# Side-chain swaps in a nanobody against a Bacillales glutaredoxin domain-containing protein

The starting design is a 121-residue nanobody (VHH) that sits with all three CDR loops against its target, a glutaredoxin domain-containing protein from Bacillales.

Target sequence: MQKVTLYTQPQCPPCEIVKRFFKANDIQFNEINIKEDLSSQEYMIKTLESYSTPTVLINDQDVVRGYNLEALAEKLNISCD

Starting design: EVQLLESGGGLVQPGGSLRLSCAASGFPFKLYLMSWVRQAPGKGPEWVSGINVFGDETYYADSVKGRFTISRDNSKNTLYLQMNSLRAEDTAVYYCARLSGYSFGGSFDYRGQGTLVTVSS

This is the structural model for those sequences.
Amino acid sequence: MQKVTLYTQPQCPPCEIVKRFFKANDIQFNEINIKEDLSSQEYMIKTLESYSTPTVLINDQDVVRGYNLEALAEKLNISCD
Amino acid sequence: EVQLLESGGGLVQPGGSLRLSCAASGFPFKLYLMSWVRQAPGKGPEWVSGINVFGDETYYADSVKGRFTISRDNSKNTLYLQMNSLRAEDTAVYYCARLSGYSFGGSFDYRGQGTLVTVSS
Repeated sequence: MQKVTLYTQPQCPPCEIVKRFFKANDIQFNEINIKEDLSSQEYMIKTLESYSTPTVLINDQDVVRGYNLEALAEKLNISCD
Repeated sequence: EVQLLESGGGLVQPGGSLRLSCAASGFPFKLYLMSWVRQAPGKGPEWVSGINVFGDETYYADSVKGRFTISRDNSKNTLYLQMNSLRAEDTAVYYCARLSGYSFGGSFDYRGQGTLVTVSS
């Protein structure tokens, strides 16, 4: 069972596209709004070394930084036919 | 190999209509933001229209708003541009473009060879 964490912020159109993509493909995920959770913002920046949203952390190992649906599909084994 | 193949251009009178198509292959088309860009003779490229990955959010340059409609069919890997009320200033080579991220307005990593639209009496 995979663990998916999506880091977002308000007024982030690419974040909304990623959420719609996850929902359309039945990917369960935890959303963290970095403007409401400053500890998670610090973790994203300092530990994940990601400076923008969206950022997706998969199984506490793989990080997809920025808007990249192809990378997400690959890492989550989502069919692109 | 990424391929984008535009078609549907031609000669049309002012006020007429044309529908452009762009057949995509070699990449997962449904995951990419797409745009139409045009280049009139002797001028630089001009962004025309863009569309999100789901096809339900569309964007237009002011010069074409209300006259052109962008759409996509992800099951056929095809991008479309319906052009109505054509004017002489719409004369250009029209290019289908794949965007490299989340940015409309001319930032793209691939484009086709284009299809010529000529609007003339």

Structures and binding changes alike come from computational prediction, not measurement. Residues are numbered sequentially along each chain, not by an antibody scheme.

In the binder's CDR1, P28 and K30 rest against target C80, L31 meets target F21, L69 and E70, and Y32 hydrogen-bonds to E70. In CDR2, V53 touches target L69, F54 lies across the target's helical residues I17, R20 and F21, and D56 forms a salt bridge with R20. From CDR3, Y102 covers target P13, P14, I17 and Y67. Every swap is made in the binder, on the best design so far, called the baseline.

## Round 1: Y32L/D56E/E57R

After Y32L/D56E/E57R, predicted affinity is far lower. The variant has no reliable placement, so explanations are inferred from the old contacts. Leucine cannot keep the hydrogen bond to target E70, glutamate lengthens the partner of target R20, and arginine brings a like charge near R20. Any of these could contribute.

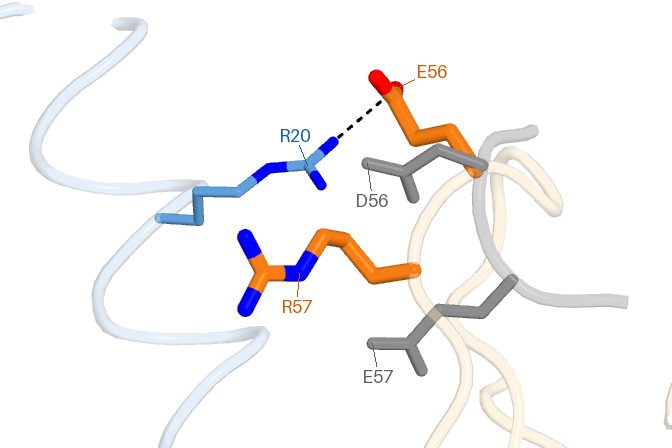
E57R and D56E beside target R20, with old side chains gray, new ones orange and target residues blue. The close-ups each come from a single predicted structure, whose polar contacts are dashed; the text goes by what most predictions agree on, which may be fewer bonds.

## Round 2: Y102A

Y102A leaves modelled binding essentially where it was, and is not kept. Alanine still touches target P14 and Y67 but gives up P13 and I17, suggesting that the large ring adds little in this background.

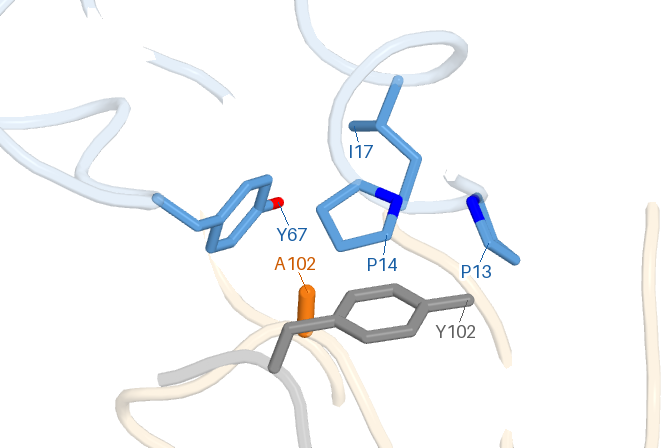
Y102A with target P13, P14, I17 and Y67.

## Round 3: V53W

With V53W in place, the binder is predicted to underperform the baseline. Valine fits against target L69, whereas the tryptophan variant cannot be positioned with confidence. The bulky indole probably needs more room than this spot offers.

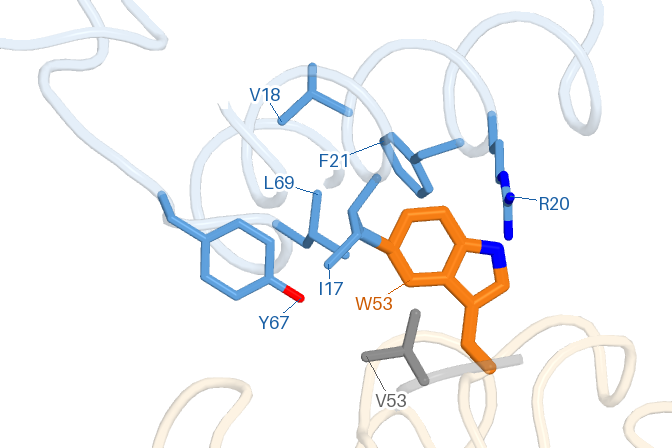
V53W among target I17, V18, R20, F21, Y67 and L69.

## Round 4: L33F/N52D/Y102E

For L33F/N52D/Y102E, the computed verdict is detrimental. In the baseline, L33 grazes target Y67 and N52 grazes target R20; the variant's contacts are uncertain. Glutamate at 102 may be poorly suited to a largely nonpolar patch, but its effect cannot be separated from the other swaps.

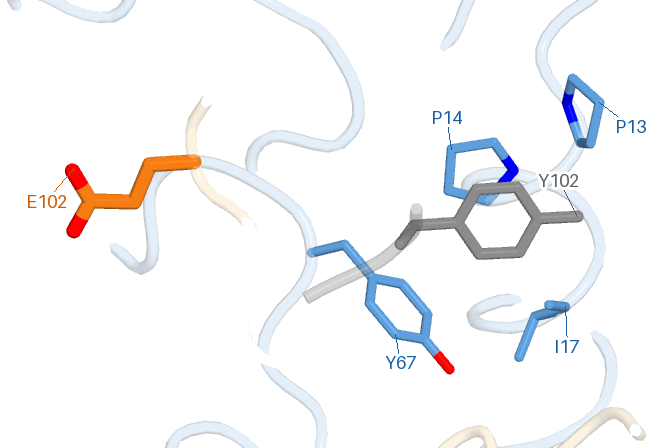
Y102E, laid onto the earlier design's pose, with target P13, P14, I17 and Y67.

## Round 5: P28K

Introduced into the baseline, P28K produces no clear change in predicted binding, and proline stays. Lysine retains the contact with target C80 but loses that with E70. Despite the acidic residues nearby, it gains no salt bridge.

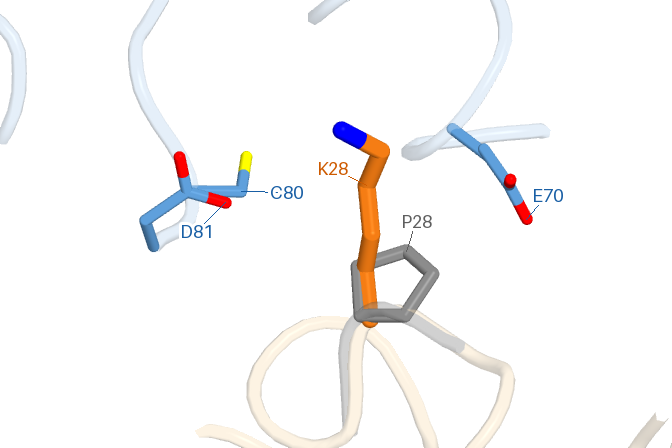
P28K with target E70, C80 and D81.

## Round 6: K30R/L31G/D56G

Carrying K30R/L31G/D56G, the binder is impaired in modelled binding and has no dependable docking position. Arginine preserves the charge beside target C80, but the glycines remove both the leucine against target F21, L69 and E70 and the carboxylate paired with R20. Those deletions, or looser loops, are plausible causes.

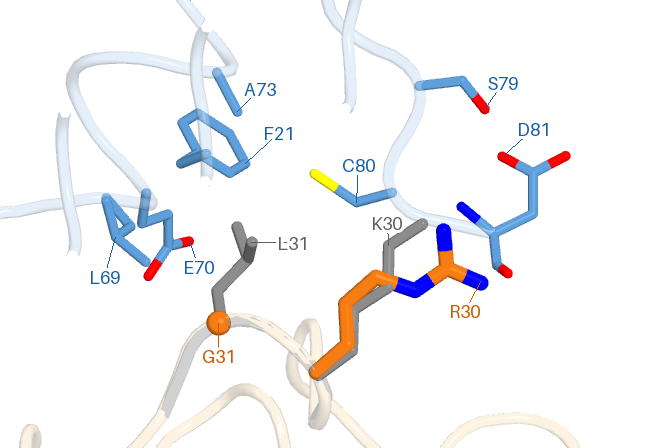
L31G and K30R, laid onto the earlier design's pose, with target F21, L69, E70, A73, S79, C80 and D81.

## Round 7: L33A/E57D/L99Q

After L33A/E57D/L99Q, predicted affinity is higher, and all three swaps enter the baseline. Previously L33 only brushes target Y67, E57 only brushes R20, and L99 has no lasting contact. None of the replacements touches the target consistently, so their contacts do not explain the gain. An indirect effect on how the loops settle is possible.

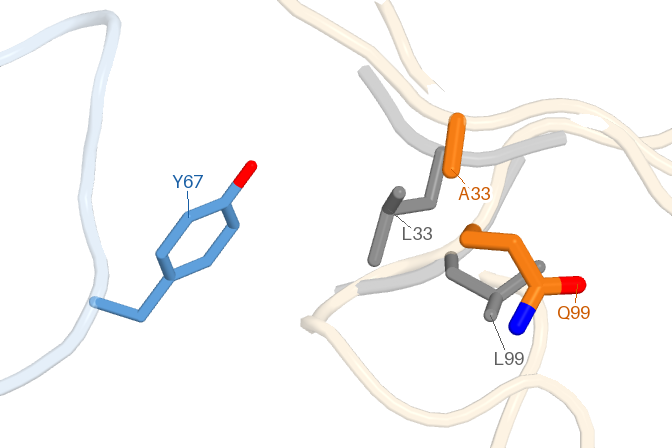
L33A and L99Q with target Y67.

## Round 8: F54H

F54H pushes computed binding sharply downward. In the current baseline, phenylalanine lies against target I17 and R20; with histidine, the binder's placement becomes uncertain. The smaller, more polar ring is probably a poor cover for isoleucine and the aliphatic stem of arginine.

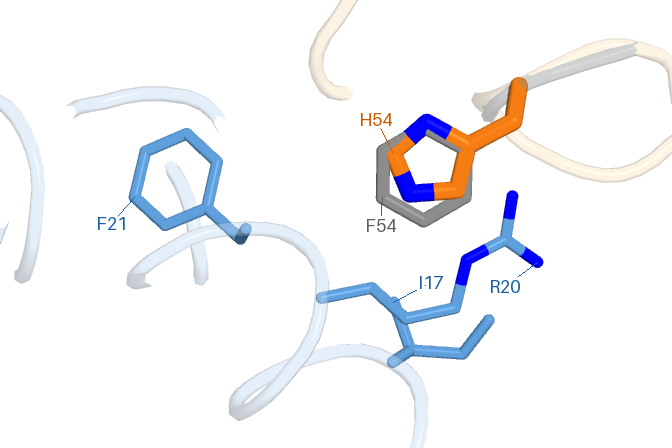
F54H, laid onto the earlier design's pose, with target I17, R20 and F21.

## Round 9: L31I/F54L/Y102L

With L31I/F54L/Y102L in place, the binder is expected to fall far short of the baseline, and no trustworthy arrangement emerges. The swaps reshape contacts in every CDR: L31 with target F21, L69, E70 and C80, F54 with I17 and R20, and Y102 with P13, P14 and Y67. All the replacements are hydrophobic, which suggests that shape or aromatic character matters at one or more of these sites.

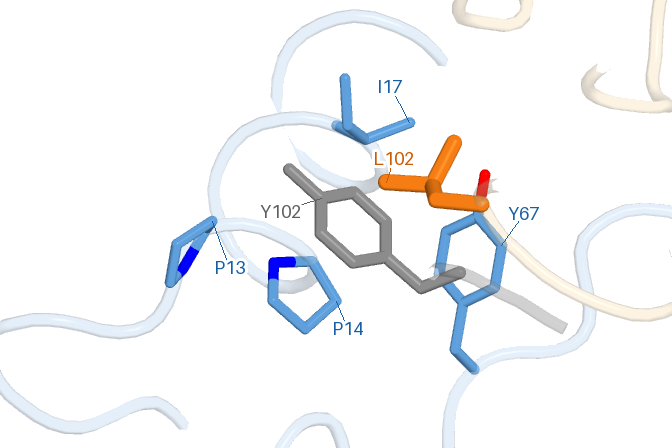
Y102L, laid onto the earlier design's pose, with target P13, P14, I17 and Y67.

## Round 10: D57L/Y102E/S107G

The prediction for D57L/Y102E/S107G is unfavorable. Glutamate at 102 keeps target P14 but loses P13 and Y67, while positions 57 and 107 make no stable contact before or after. A charge on the nonpolar patch may be costly, though indirect effects of the other two swaps could equally be responsible.

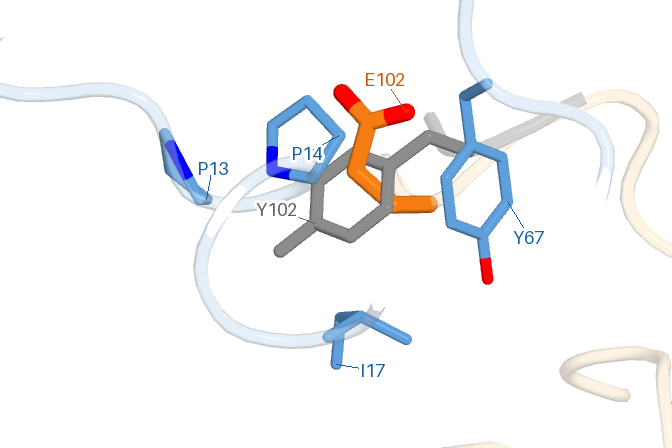
Y102E with target P13, P14, I17 and Y67.

## Round 11: N52H

Introduced into the baseline, N52H produces a large gain in predicted binding and is carried forward. Asparagine in this CDR2 position only skims target I17 and R20. Histidine settles against I17, while binder F54 gives up its own contact with that residue. The flat imidazole probably offers I17 a broader surface than the amide does, letting two binder rings share this stretch of helix.

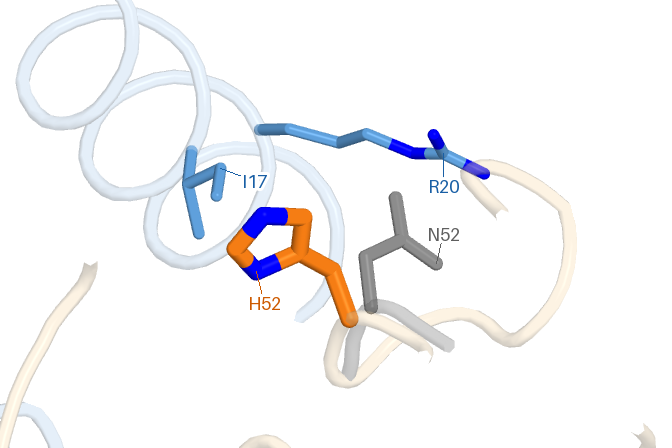
N52H with target I17 and R20.

## Round 12: D56E

Carrying D56E, the binder is weaker than the new baseline in modelled binding. Both aspartate and glutamate form the salt bridge with target R20, so the contact alone does not explain the loss. The extra methylene may worsen the geometry or add flexibility that binding must restrain.

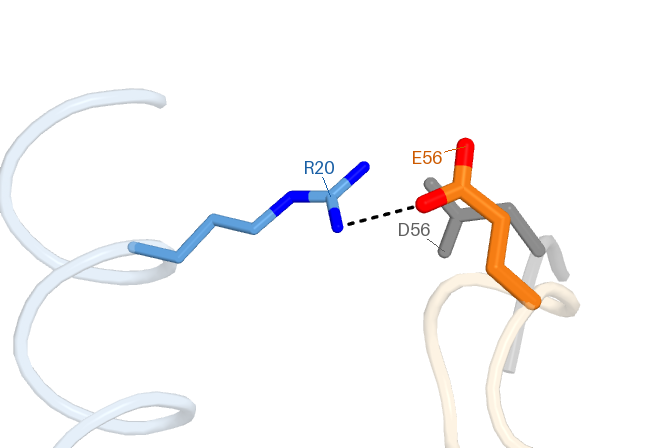
D56E with target R20.

## Round 13: F54N

After F54N, expected affinity is far lower. Phenylalanine now rests on target R20 and F21, and the asparagine variant finds no convincing position. As with histidine, a smaller polar group seems unable to replace the nonpolar ring.

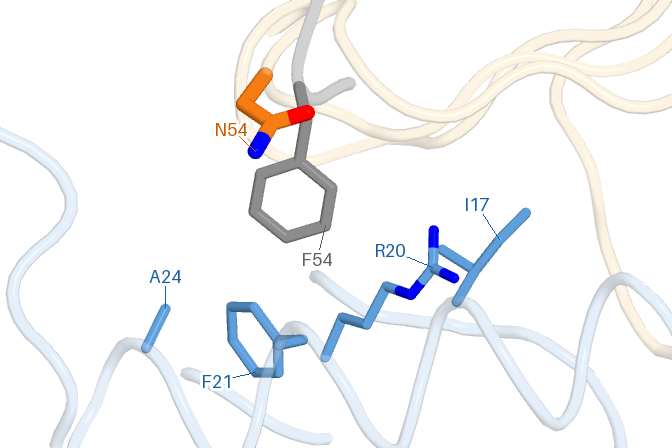
F54N with target I17, R20, F21 and A24.

## Round 14: P28N/F54Y/Y102I

P28N/F54Y/Y102I drives predicted binding steeply downward and leaves the complex ill-defined. The swaps alter the residues facing target E70 and C80, R20 and F21, and the patch around P14, respectively. Positions 28 and 102 each tolerate a different swap in the starting design, so suspicion falls on the new hydroxyl at 54, although it is not tested alone.

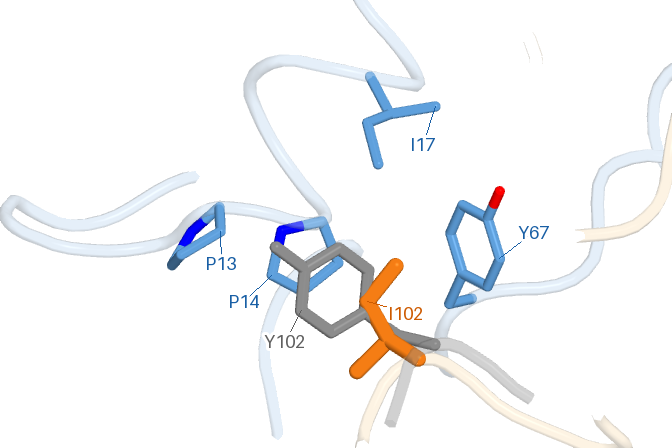
Y102I with target P13, P14, I17 and Y67.

## Round 15: P28I/F54Y/G101Y

With P28I/F54Y/G101Y in place, the binder is computed to trail the baseline by a wide margin, again without a secure placement. The recurrence of F54Y fits the idea that a hydroxyl is unwelcome near target R20 and F21. However, removing the proline beside target E70 and C80, or replacing a glycine that just reaches Y67 with a large ring, could also do harm.

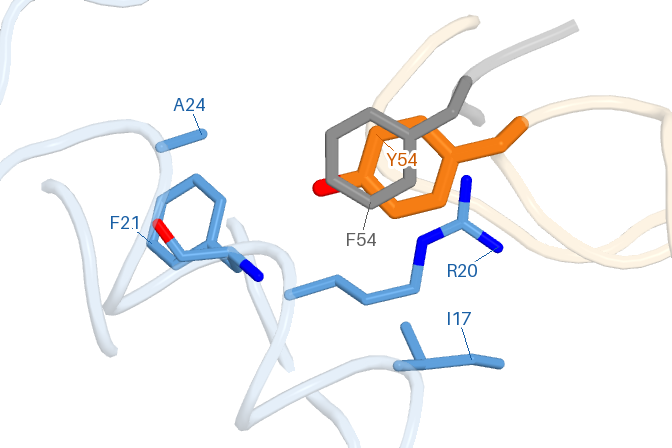
F54Y with target I17, R20, F21 and A24.

## Round 16: D57L

For D57L, the modelled verdict is detrimental, and aspartate stays. D57 has no persistent target contact, whereas leucine lightly touches target I17 and R20, and binder H52 loses its hold on I17. Leucine may therefore trade a useful neighboring contact for marginal ones. It also removes a negative charge near R20, which could apply to round 10 as well.

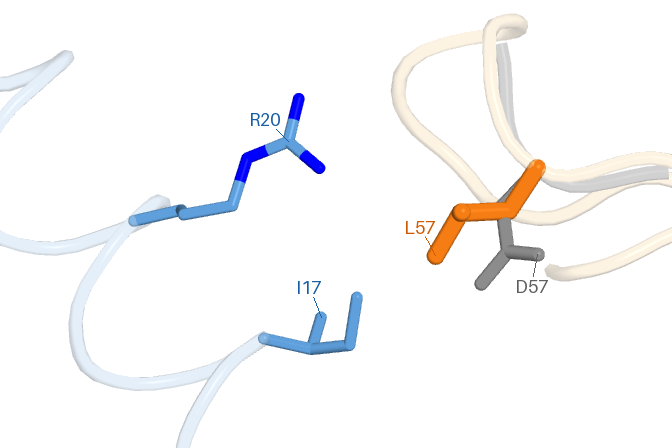
D57L with target I17 and R20.

## The final design and what the target favors

The best design is the baseline set in round 11. It carries L33A/N52H/E57D/L99Q, has a confidently modelled interface, and is predicted to bind far better than the start.

Final design: EVQLLESGGGLVQPGGSLRLSCAASGFPFKLYAMSWVRQAPGKGPEWVSGIHVFGDDTYYADSVKGRFTISRDNSKNTLYLQMNSLRAEDTAVYYCARQSGYSFGGSFDYRGQGTLVTVSS

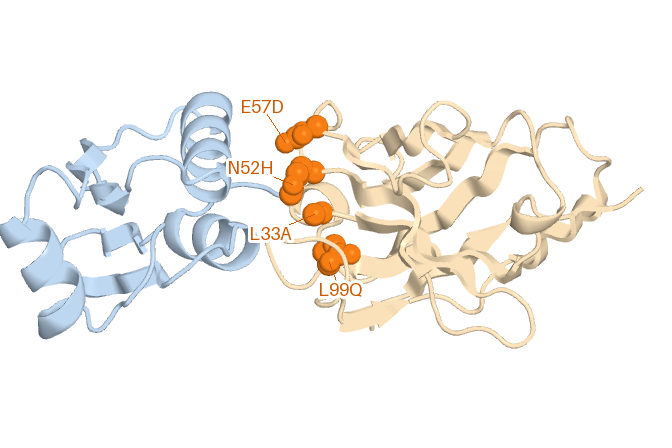
The whole final complex, with the target pale blue, the binder pale orange and side chains that differ from the start as orange spheres.

The predictions favor a CDR2 closely fitted to target I17, R20 and F21: histidine at binder position 52 against I17, phenylalanine at 54 against R20 and F21, and the short acid aspartate at 56 paired with R20. Compact valine suits position 53 beside target L69, and aspartate is preferred to leucine at 57. The benefit of A33/D57/Q99 over the starting residues is established only as a group.

In CDR1, the favored design keeps hydrophobic L31 against target F21 and L69, with hydrogen bonds from Y32 to target E70 and from K30 to the backbone of target S79, though none of these is tested alone. Positions 28 and 102 look more tolerant, accepting lysine and alanine respectively in the starting design. The predictions disfavor smaller polar residues at 54 most clearly, and also a bulky ring at 53 or a longer acid at 56.